# Antibody variants against an Arthrobacter Hpt domain-containing protein

Target, an Arthrobacter Hpt domain-containing protein or one domain of it: MIDYAIESLPLYSPGTLKDLERELENPEACNAFVQISIGMWDQRFYRLSRAAEDRDERLLMDVILSIESSSRMLGLLQLAALAGVLKTRLKHQDLDGVVGLLPSLEQCGTRSMRELQAAYPA

Starting antibody Fv: VH: EVQLVQSGAEVKKPGASVKVSCKASGYIFTKNFMHWVRQAPGQGLEWIGYIVPLLGYTTYRRKFQGRVTMTADTSTSTVYMELSSLRSEDTAVYYCARGMLGLGLDGVFDYWGQGTLVTVSS VL: DVQVTQSPSSLSASVGDRVTITCRSSQSLLDRNGNNQLSWYLHKPGKAPQLLIYEASTRASGVPDRFSGSGSGTDFTLTISSLQPEDFATYYCQQNRYGPFTFGQGTKVEIK

Modelled complex:
Amino acid sequence: MIDYAIESLPLYSPGTLKDLERELENPEACNAFVQISIGMWDQRFYRLSRAAEDRDERLLMDVILSIESSSRMLGLLQLAALAGVLKTRLKHQDLDGVVGLLPSLEQCGTRSMRELQAAYPA
Amino acid sequence: EVQLVQSGAEVKKPGASVKVSCKASGYIFTKNFMHWVRQAPGQGLEWIGYIVPLLGYTTYRRKFQGRVTMTADTSTSTVYMELSSLRSEDTAVYYCARGMLGLGLDGVFDYWGQGTLVTVSS
Amino acid sequence: DVQVTQSPSSLSASVGDRVTITCRSSQSLLDRNGNNQLSWYLHKPGKAPQLLIYEASTRASGVPDRFSGSGSGTDFTLTISSLQPEDFATYYCQQNRYGPFTFGQGTKVEIK
């Protein structure tokens, strides 16, 4: 069961990317990062799922950290928070807990990318 | 107009390396993945891997791991694929192909280069 | 690796014929968005491949409406409703749900 506090977060907060666009003074670079992040999601989740099946904890942590970091940069608050939960469970060697949350992470990530794609069309 | 223009045909001896270029125009180069696909004589299409030009991130099909290197030069909107330790079975037409924008679409190839014939013979 | 297998390997047809080509995947290509990650390409000798259909049934820009795609999960079909002389080519299906991305072996469509 996903934490109710996480579910109360917005999927996407536009303020984060508006701040990034302002700091970079290069909205095309921001859009490119957004488009790449959307494009990478399905294969990134598949790599995570395979690492969990193979019990490859190093690769699993690498992919979780990547999801958390990029989600924070994009303003994807639910996805970042959920990736943080997976990170904590893996640090405490709760692999079953990580595996149990993979369906929720996939759903959250897919919904988050839809929100982002709608807000940042190509 | 989106265009992908590749370097010219190459003839190589076994054991040599080849580096094929693909210059992109007509779109924002850093928004899309770039893939390489080859077709050996009398054979079907074979995916080699991709590069994410914005990030320099690469993924290679396992049979090419260790022999292929993909790079991107964002200042010239050009990707390169280098294949080393060439064998006669590497004789093929090599294509660059652009991945589409959108969730789940990075592996859909909407524009292709004209192809580069690489012939490996002794 | 996810394998996709085309049928038939080749066929002969006349201009105006309805042509069907099938593609079968070793795993479901239906993603969580409800989209089937299967594409169809047309390839003529000496030319670059051309995208025809993506997400099983969506025509790419500029592709004539005689080309249609259907199917879901593991079984997919490309249909050419009325074959034209320019449709003489080899056709490939390709899955893009799982890396490595993989192509079918091709179906050569020859004019009778």

The site is mostly helical, covering target residues from Asn31 to Arg47 and from Glu106 to Gln117, plus Ala122 in a loop. Binder residues carry H: for the heavy chain or L: for the light chain, and unprefixed residues belong to the target. Numbering runs sequentially along each chain.

Every structure and outcome here is computed, and none is confirmed by experiment. Each variant is made from and compared with the template, the best design so far.

## The rim of the site

The first variant combines H:leucine 55 to glutamine with L:tyrosine 98 to threonine. By the model's reckoning, it is a far weaker binder than the template. H:Leu55 in CDR-H2 rests on target Ile36, and L:Tyr98 in CDR-L3 on Tyr46. The variant has no reliable pose. Both mutations plausibly remove nonpolar contact, but their effects cannot be separated.

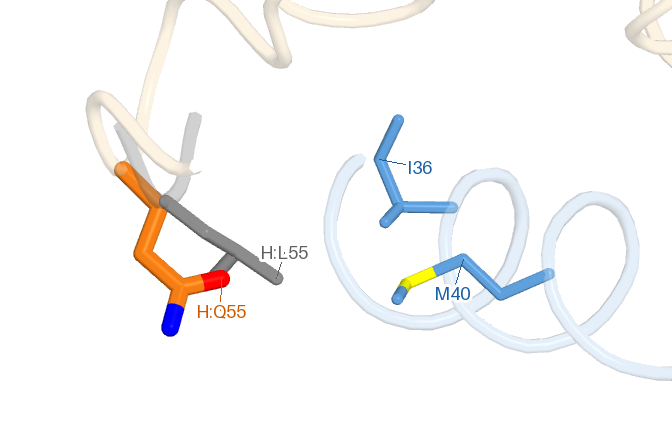
H:leucine 55 to glutamine, overlaid on the template's pose, with the old side chain gray, the new one orange and target Ile36 and Met40 blue. The close-ups each come from a single predicted structure, whose polar contacts are dashed; the discussion ignores those that don't recur across predictions.

With L:aspartate 31 to phenylalanine, the Fv is predicted to bind more loosely. This CDR-L1 aspartate sits near the like-charged target Asp42, so removing it might be expected to help. The variant's placement is uncertain, and the contacts do not explain the loss.

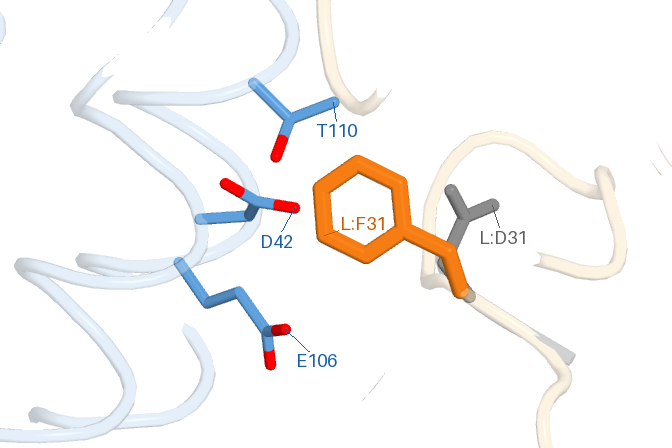
L:aspartate 31 to phenylalanine, with target Asp42, Glu106 and Thr110.

## CDR-H3 and neighbouring loops

With H:leucine 101 to arginine in place, predicted binding falls sharply. The leucine, in CDR-H3, leans on target Ala122. No dependable pose emerges for the arginine, whose long, charged side chain is probably a poor partner for a methyl group.

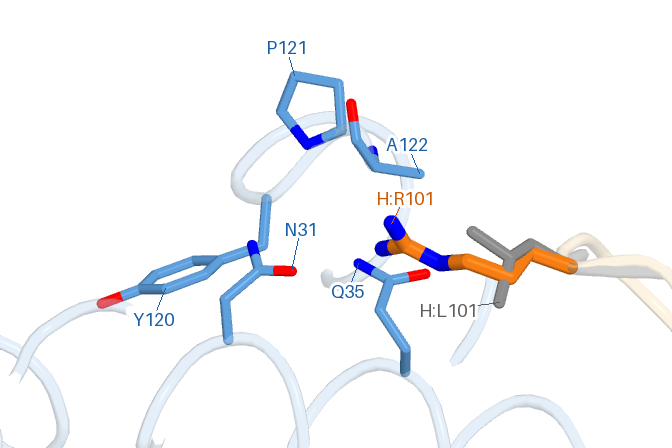
H:leucine 101 to arginine on the template's pose, with target Gln35, Tyr120 and Ala122.

Model output for H:glycine 104 to asparagine is severely impaired binding. The glycine only grazes target Asp42, and the asparagine's contacts are unresolved. The loop may lack room for a side chain here, or need glycine's backbone freedom.

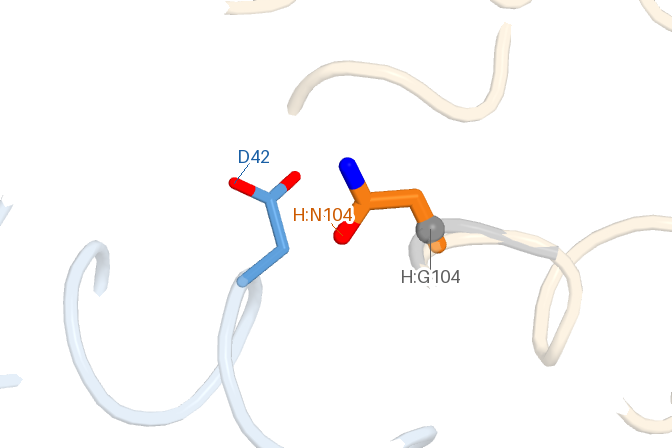
H:glycine 104 to asparagine, with target Asp42.

The computed binding call for H:phenylalanine 33 to arginine with H:aspartate 106 to leucine is a large loss. H:Phe33 in CDR-H1 covers target Ile36, Gly39 and Met40, while H:Asp106 in CDR-H3 also meets Gly39. The variant cannot be placed with confidence. A charge on this nonpolar patch could be responsible, as could leucine's bulk against the helix.

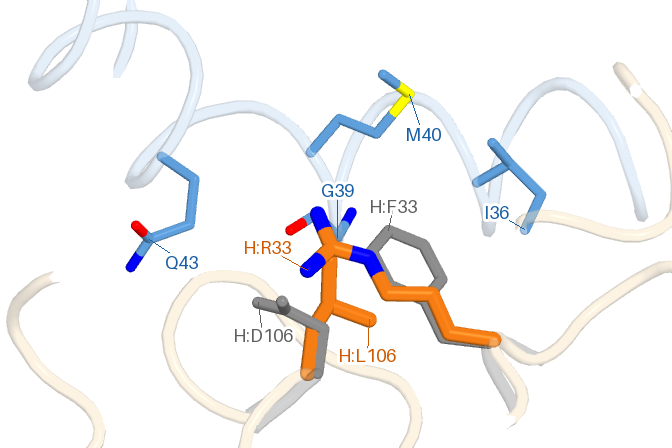
H:phenylalanine 33 to arginine and H:aspartate 106 to leucine on the template's pose, with target Ile36, Gly39, Met40 and Gln43.

## Along the helix from target Asn31 to Gln43

The H:leucine 55 to valine variant is, as modelled, a much weaker binder than the template. Leucine reaches target Ile36, whereas valine yields no trustworthy pose. Both are hydrophobic, which suggests that length or branching matters too.

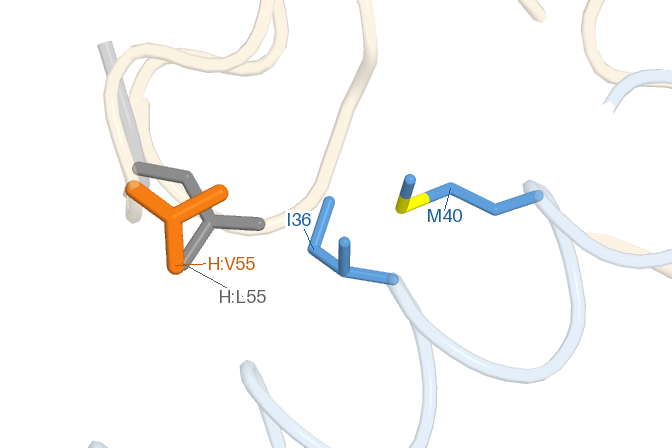
H:leucine 55 to valine, with target Ile36 and Met40.

For H:lysine 31 to tyrosine, the prediction is far looser binding. This CDR-H1 lysine hydrogen-bonds to target Asn31 and lies against both Asn31 and Ala32. The new geometry is uncertain, but a rigid ring may be unable to mimic a flexible chain with a polar tip.

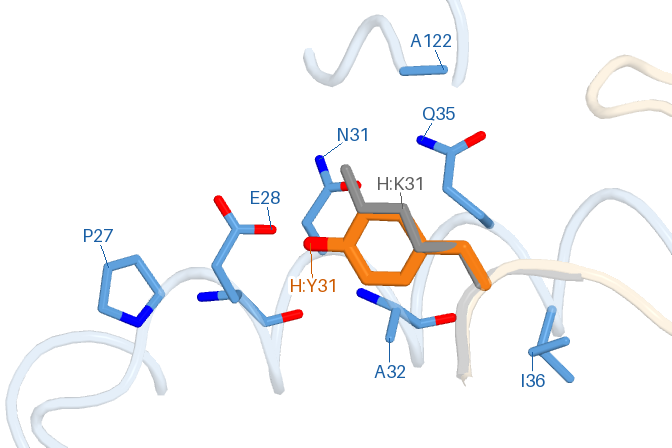
H:lysine 31 to tyrosine on the template's pose, with target Glu28, Asn31 and Ala32.

With H:leucine 101 to glycine and H:glycine 102 to tyrosine together, modelled binding drops steeply. The first removes the side chain that meets target Ala122. The second adds a ring where glycine just brushes Ile38, Gly39 and Gln117. Without a settled pose, lost contact and crowding both remain possible.

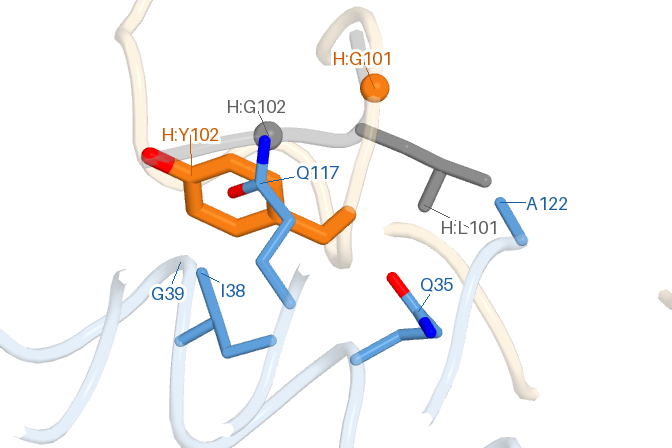
H:leucine 101 to glycine and H:glycine 102 to tyrosine on the template's pose, with target Ile38, Gly39, Gln117 and Ala122.

For H:glycine 102 to asparagine plus L:glycine 99 to alanine, the model returns greatly impaired binding. H:Gly102 skims the target, and L:Gly99 in CDR-L3 makes a backbone hydrogen bond with Gln43. No clear arrangement is predicted for the variant. Either added side chain might distort its loop.

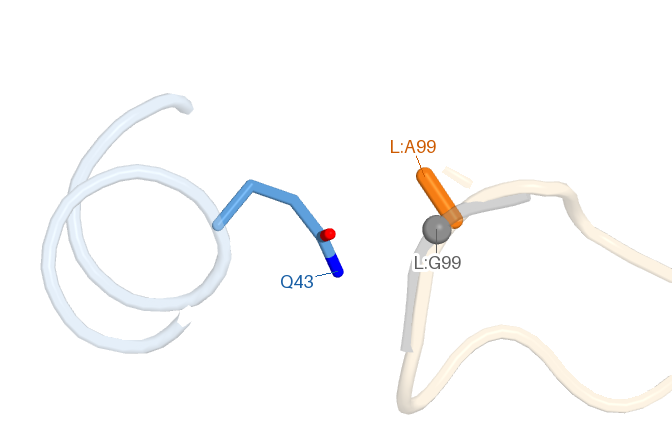
L:glycine 99 to alanine on the template's pose, with target Gln43.

The call for H:threonine 30 to tryptophan with H:lysine 31 to leucine is a large loss of predicted binding. H:Thr30 makes only glancing contact with target Ala32 and Ile36, and leucine cannot supply lysine's side-chain hydrogen bond to Asn31. The pose is unreliable, but the outcome again fits a preference for H:Lys31, though the bulky tryptophan may contribute.

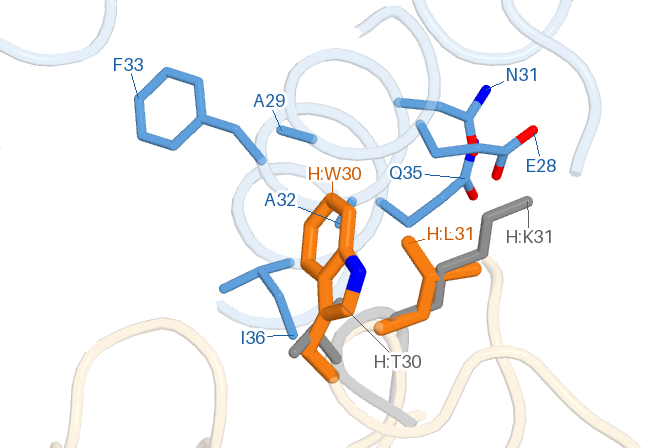
H:threonine 30 to tryptophan and H:lysine 31 to leucine on the template's pose, with target Asn31, Ala32 and Ile36.

## The nonpolar surface around target Ile38 and Gly39

By the model's reckoning, H:leucine 103 to isoleucine gives a far weaker binder. The CDR-H3 leucine nestles against target Ile38, Trp41 and Met113, with a backbone hydrogen bond to Gln117. Its isomer gives no firm pose. Branching next to the backbone may spoil the fit.

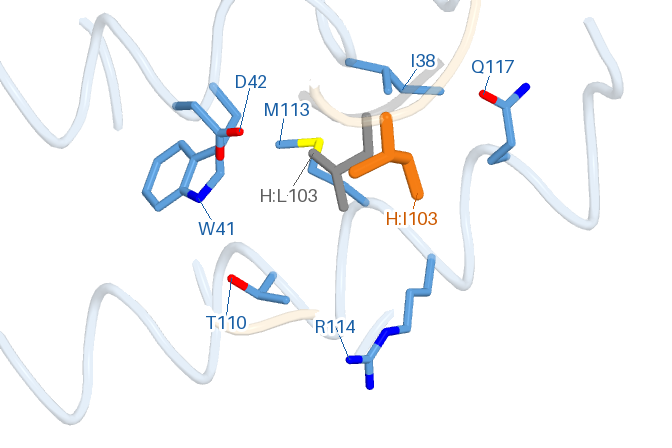
H:leucine 103 to isoleucine, with target Ile38, Trp41, Met113 and Gln117.

With H:aspartate 106 to alanine, the Fv is predicted to bind much more tightly. Both residues sit against target Gly39. A glycine offers a carboxylate no compensating charge, so a methyl group probably keeps the contact without the cost of stripping water from an acid. H:Ala106 enters the template, the first mutation carried forward.

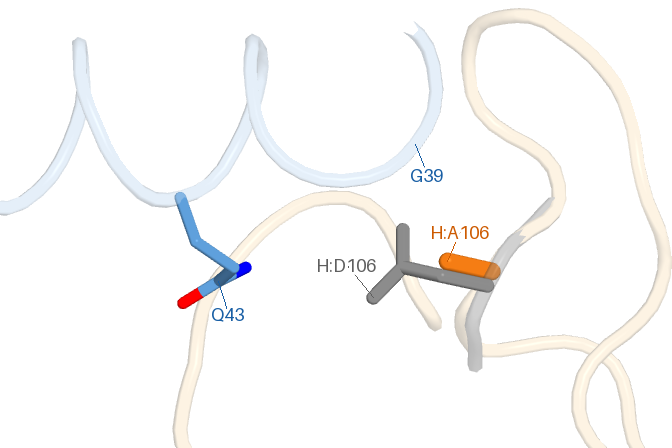
H:aspartate 106 to alanine, with target Gly39 and Gln43.

With H:leucine 55 to isoleucine in place, computed binding falls. The side chain's contact shifts from target Ile36 to Met40. Together with the valine result, this suggests that leucine's shape suits Ile36 better than a beta-branched chain does. H:Leu55 stays.

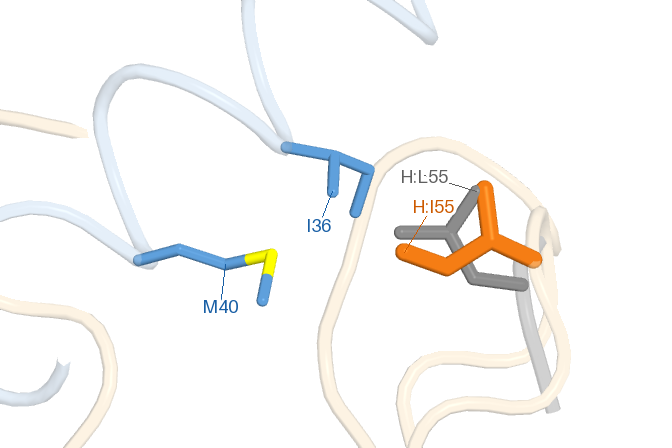
H:leucine 55 to isoleucine, with target Ile36 and Met40.

## Across the two helical stretches

Model output for L:arginine 32 to serine is improved binding. The CDR-L1 arginine lies against target Glu106 and forms a salt bridge with it. Serine gives up the bridge, still touches Glu106 and adds a hydrogen bond to Thr110. A short polar side chain may cost less to hold in place than a long, flexible one. L:Ser32 joins H:Ala106 in the template.

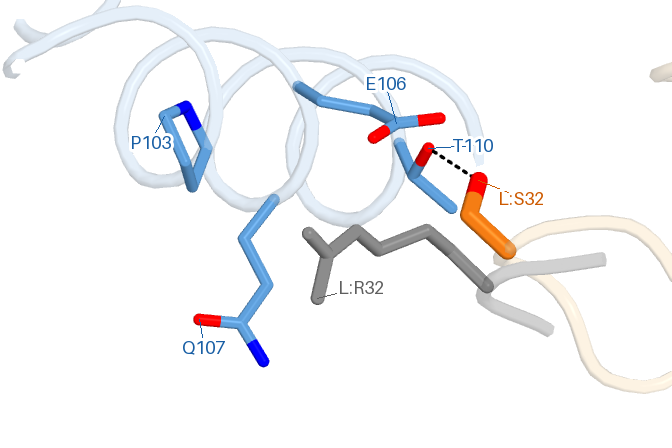
L:arginine 32 to serine, with target Glu106, Gln107 and Thr110.

The computed binding call for H:phenylalanine 33 to aspartate with H:tyrosine 57 to arginine is a large loss. Both rings contact target Met40, and H:Phe33 also covers Ile36 and Gly39. The variant finds no convincing pose and is set aside. Charge again seems ill suited to this patch, although neither mutation is tested alone.

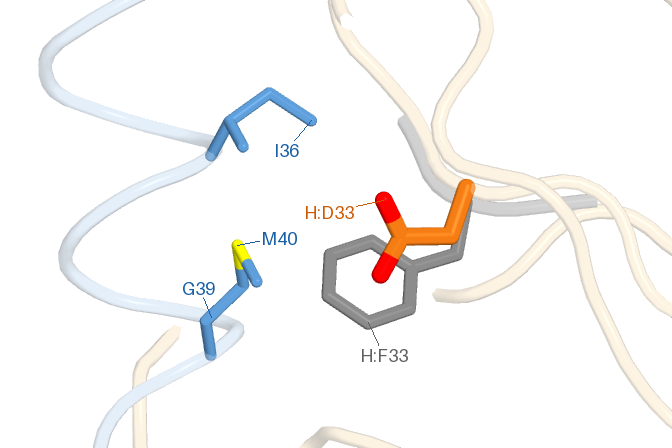
H:phenylalanine 33 to aspartate on the template's pose, with target Ile36, Gly39 and Met40.

The variant pairing H:leucine 103 to phenylalanine with L:aspartate 31 to phenylalanine is, as modelled, a stronger binder than the template. H:Phe103 keeps leucine's contacts with target Ile38, Trp41 and Met113 and extends to Thr110 and Arg114. It also makes the backbone hydrogen bond to Gln117, which the current template lacks. L:Phe31 rests on Asp42, whereas L:Asp31 has no consistent partner in this template.

Nearby, L:Gln37 gains a hydrogen bond to Asp42, and L:Asn96 a backbone one to Gln43. L:Asn33 loses contact with Thr110 and trades its hydrogen bond to Arg114 for a backbone one. The ring of H:Phe103 plausibly fills its site more completely. However, it is never tested alone, and the earlier loss with L:Phe31 comes from a different template, so credit belongs to the pair. Both are carried forward.

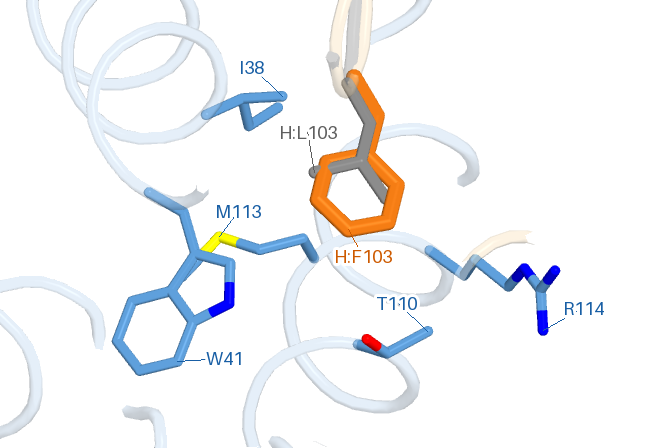
H:leucine 103 to phenylalanine, with target Ile38, Trp41, Thr110, Met113 and Arg114.

With H:lysine 31 to tyrosine on this updated template, the Fv is expected to bind far more loosely. The lysine still hydrogen-bonds to target Asn31 and touches Ala32, while tyrosine again leaves the pose undetermined. The preference apparently survives the changes elsewhere, and H:Lys31 stays.

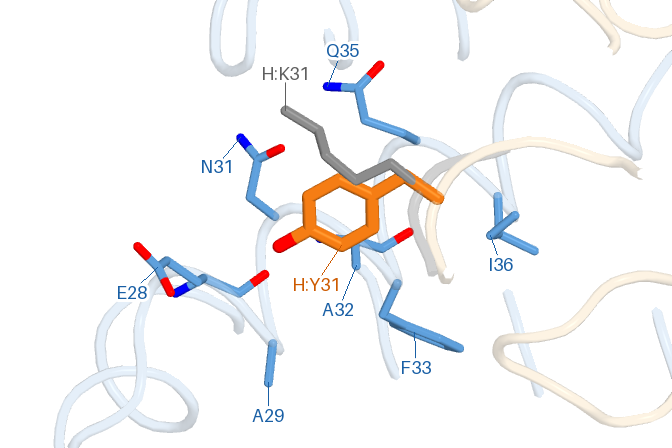
H:lysine 31 to tyrosine on the template's pose, with target Asn31, Ala32 and Gln35.

## The whole interface

The best design carries H:Phe103, H:Ala106, L:Phe31 and L:Ser32. Its interface is modelled with confidence, and its predicted binding is far better than that of the starting Fv.

Final sequence: VH: EVQLVQSGAEVKKPGASVKVSCKASGYIFTKNFMHWVRQAPGQGLEWIGYIVPLLGYTTYRRKFQGRVTMTADTSTSTVYMELSSLRSEDTAVYYCARGMLGFGLAGVFDYWGQGTLVTVSS VL: DVQVTQSPSSLSASVGDRVTITCRSSQSLLFSNGNNQLSWYLHKPGKAPQLLIYEASTRASGVPDRFSGSGSGTDFTLTISSLQPEDFATYYCQQNRYGPFTFGQGTKVEIK

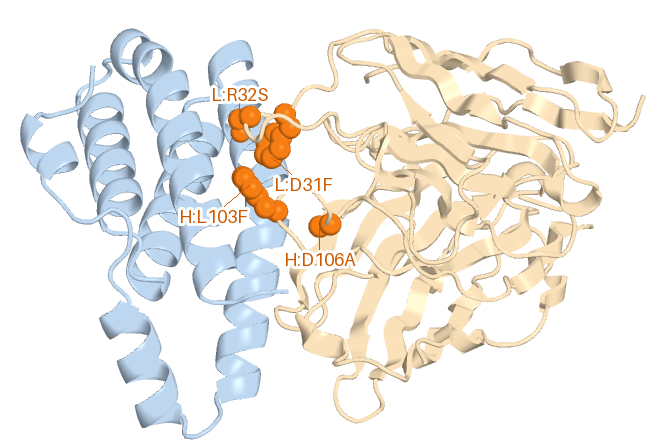
The final complex, with the target pale blue, the binder pale orange and side chains that differ from the start as orange spheres.

The predictions favor a largely nonpolar heavy-chain surface. Aromatic H:Phe33 and H:Tyr57 cover target Met40, while H:Phe33, H:Val52, H:Leu54 and H:Leu55 surround Ile36. H:Phe103 spans both helical stretches, H:Leu101 meets Ala122, and small, uncharged H:Ala106 suits Gly39.

Around this core, the favored design makes hydrogen bonds from H:Lys31 to Asn31, from short L:Ser32 to Thr110 and from the CDR-L3 backbone to Gln43. The rings of L:Phe31 and L:Tyr98 lie on Asp42 and Tyr46.

The predictions argue against beta-branched replacements at H:55 and H:103, aspartate at H:106, arginine at H:101, tyrosine at H:31 and asparagine in place of H:Gly104. Less firmly, since the evidence comes from paired mutations, they also favor keeping charge off the Ile36 and Met40 patch and leaving H:Gly102 and L:Gly99 unchanged.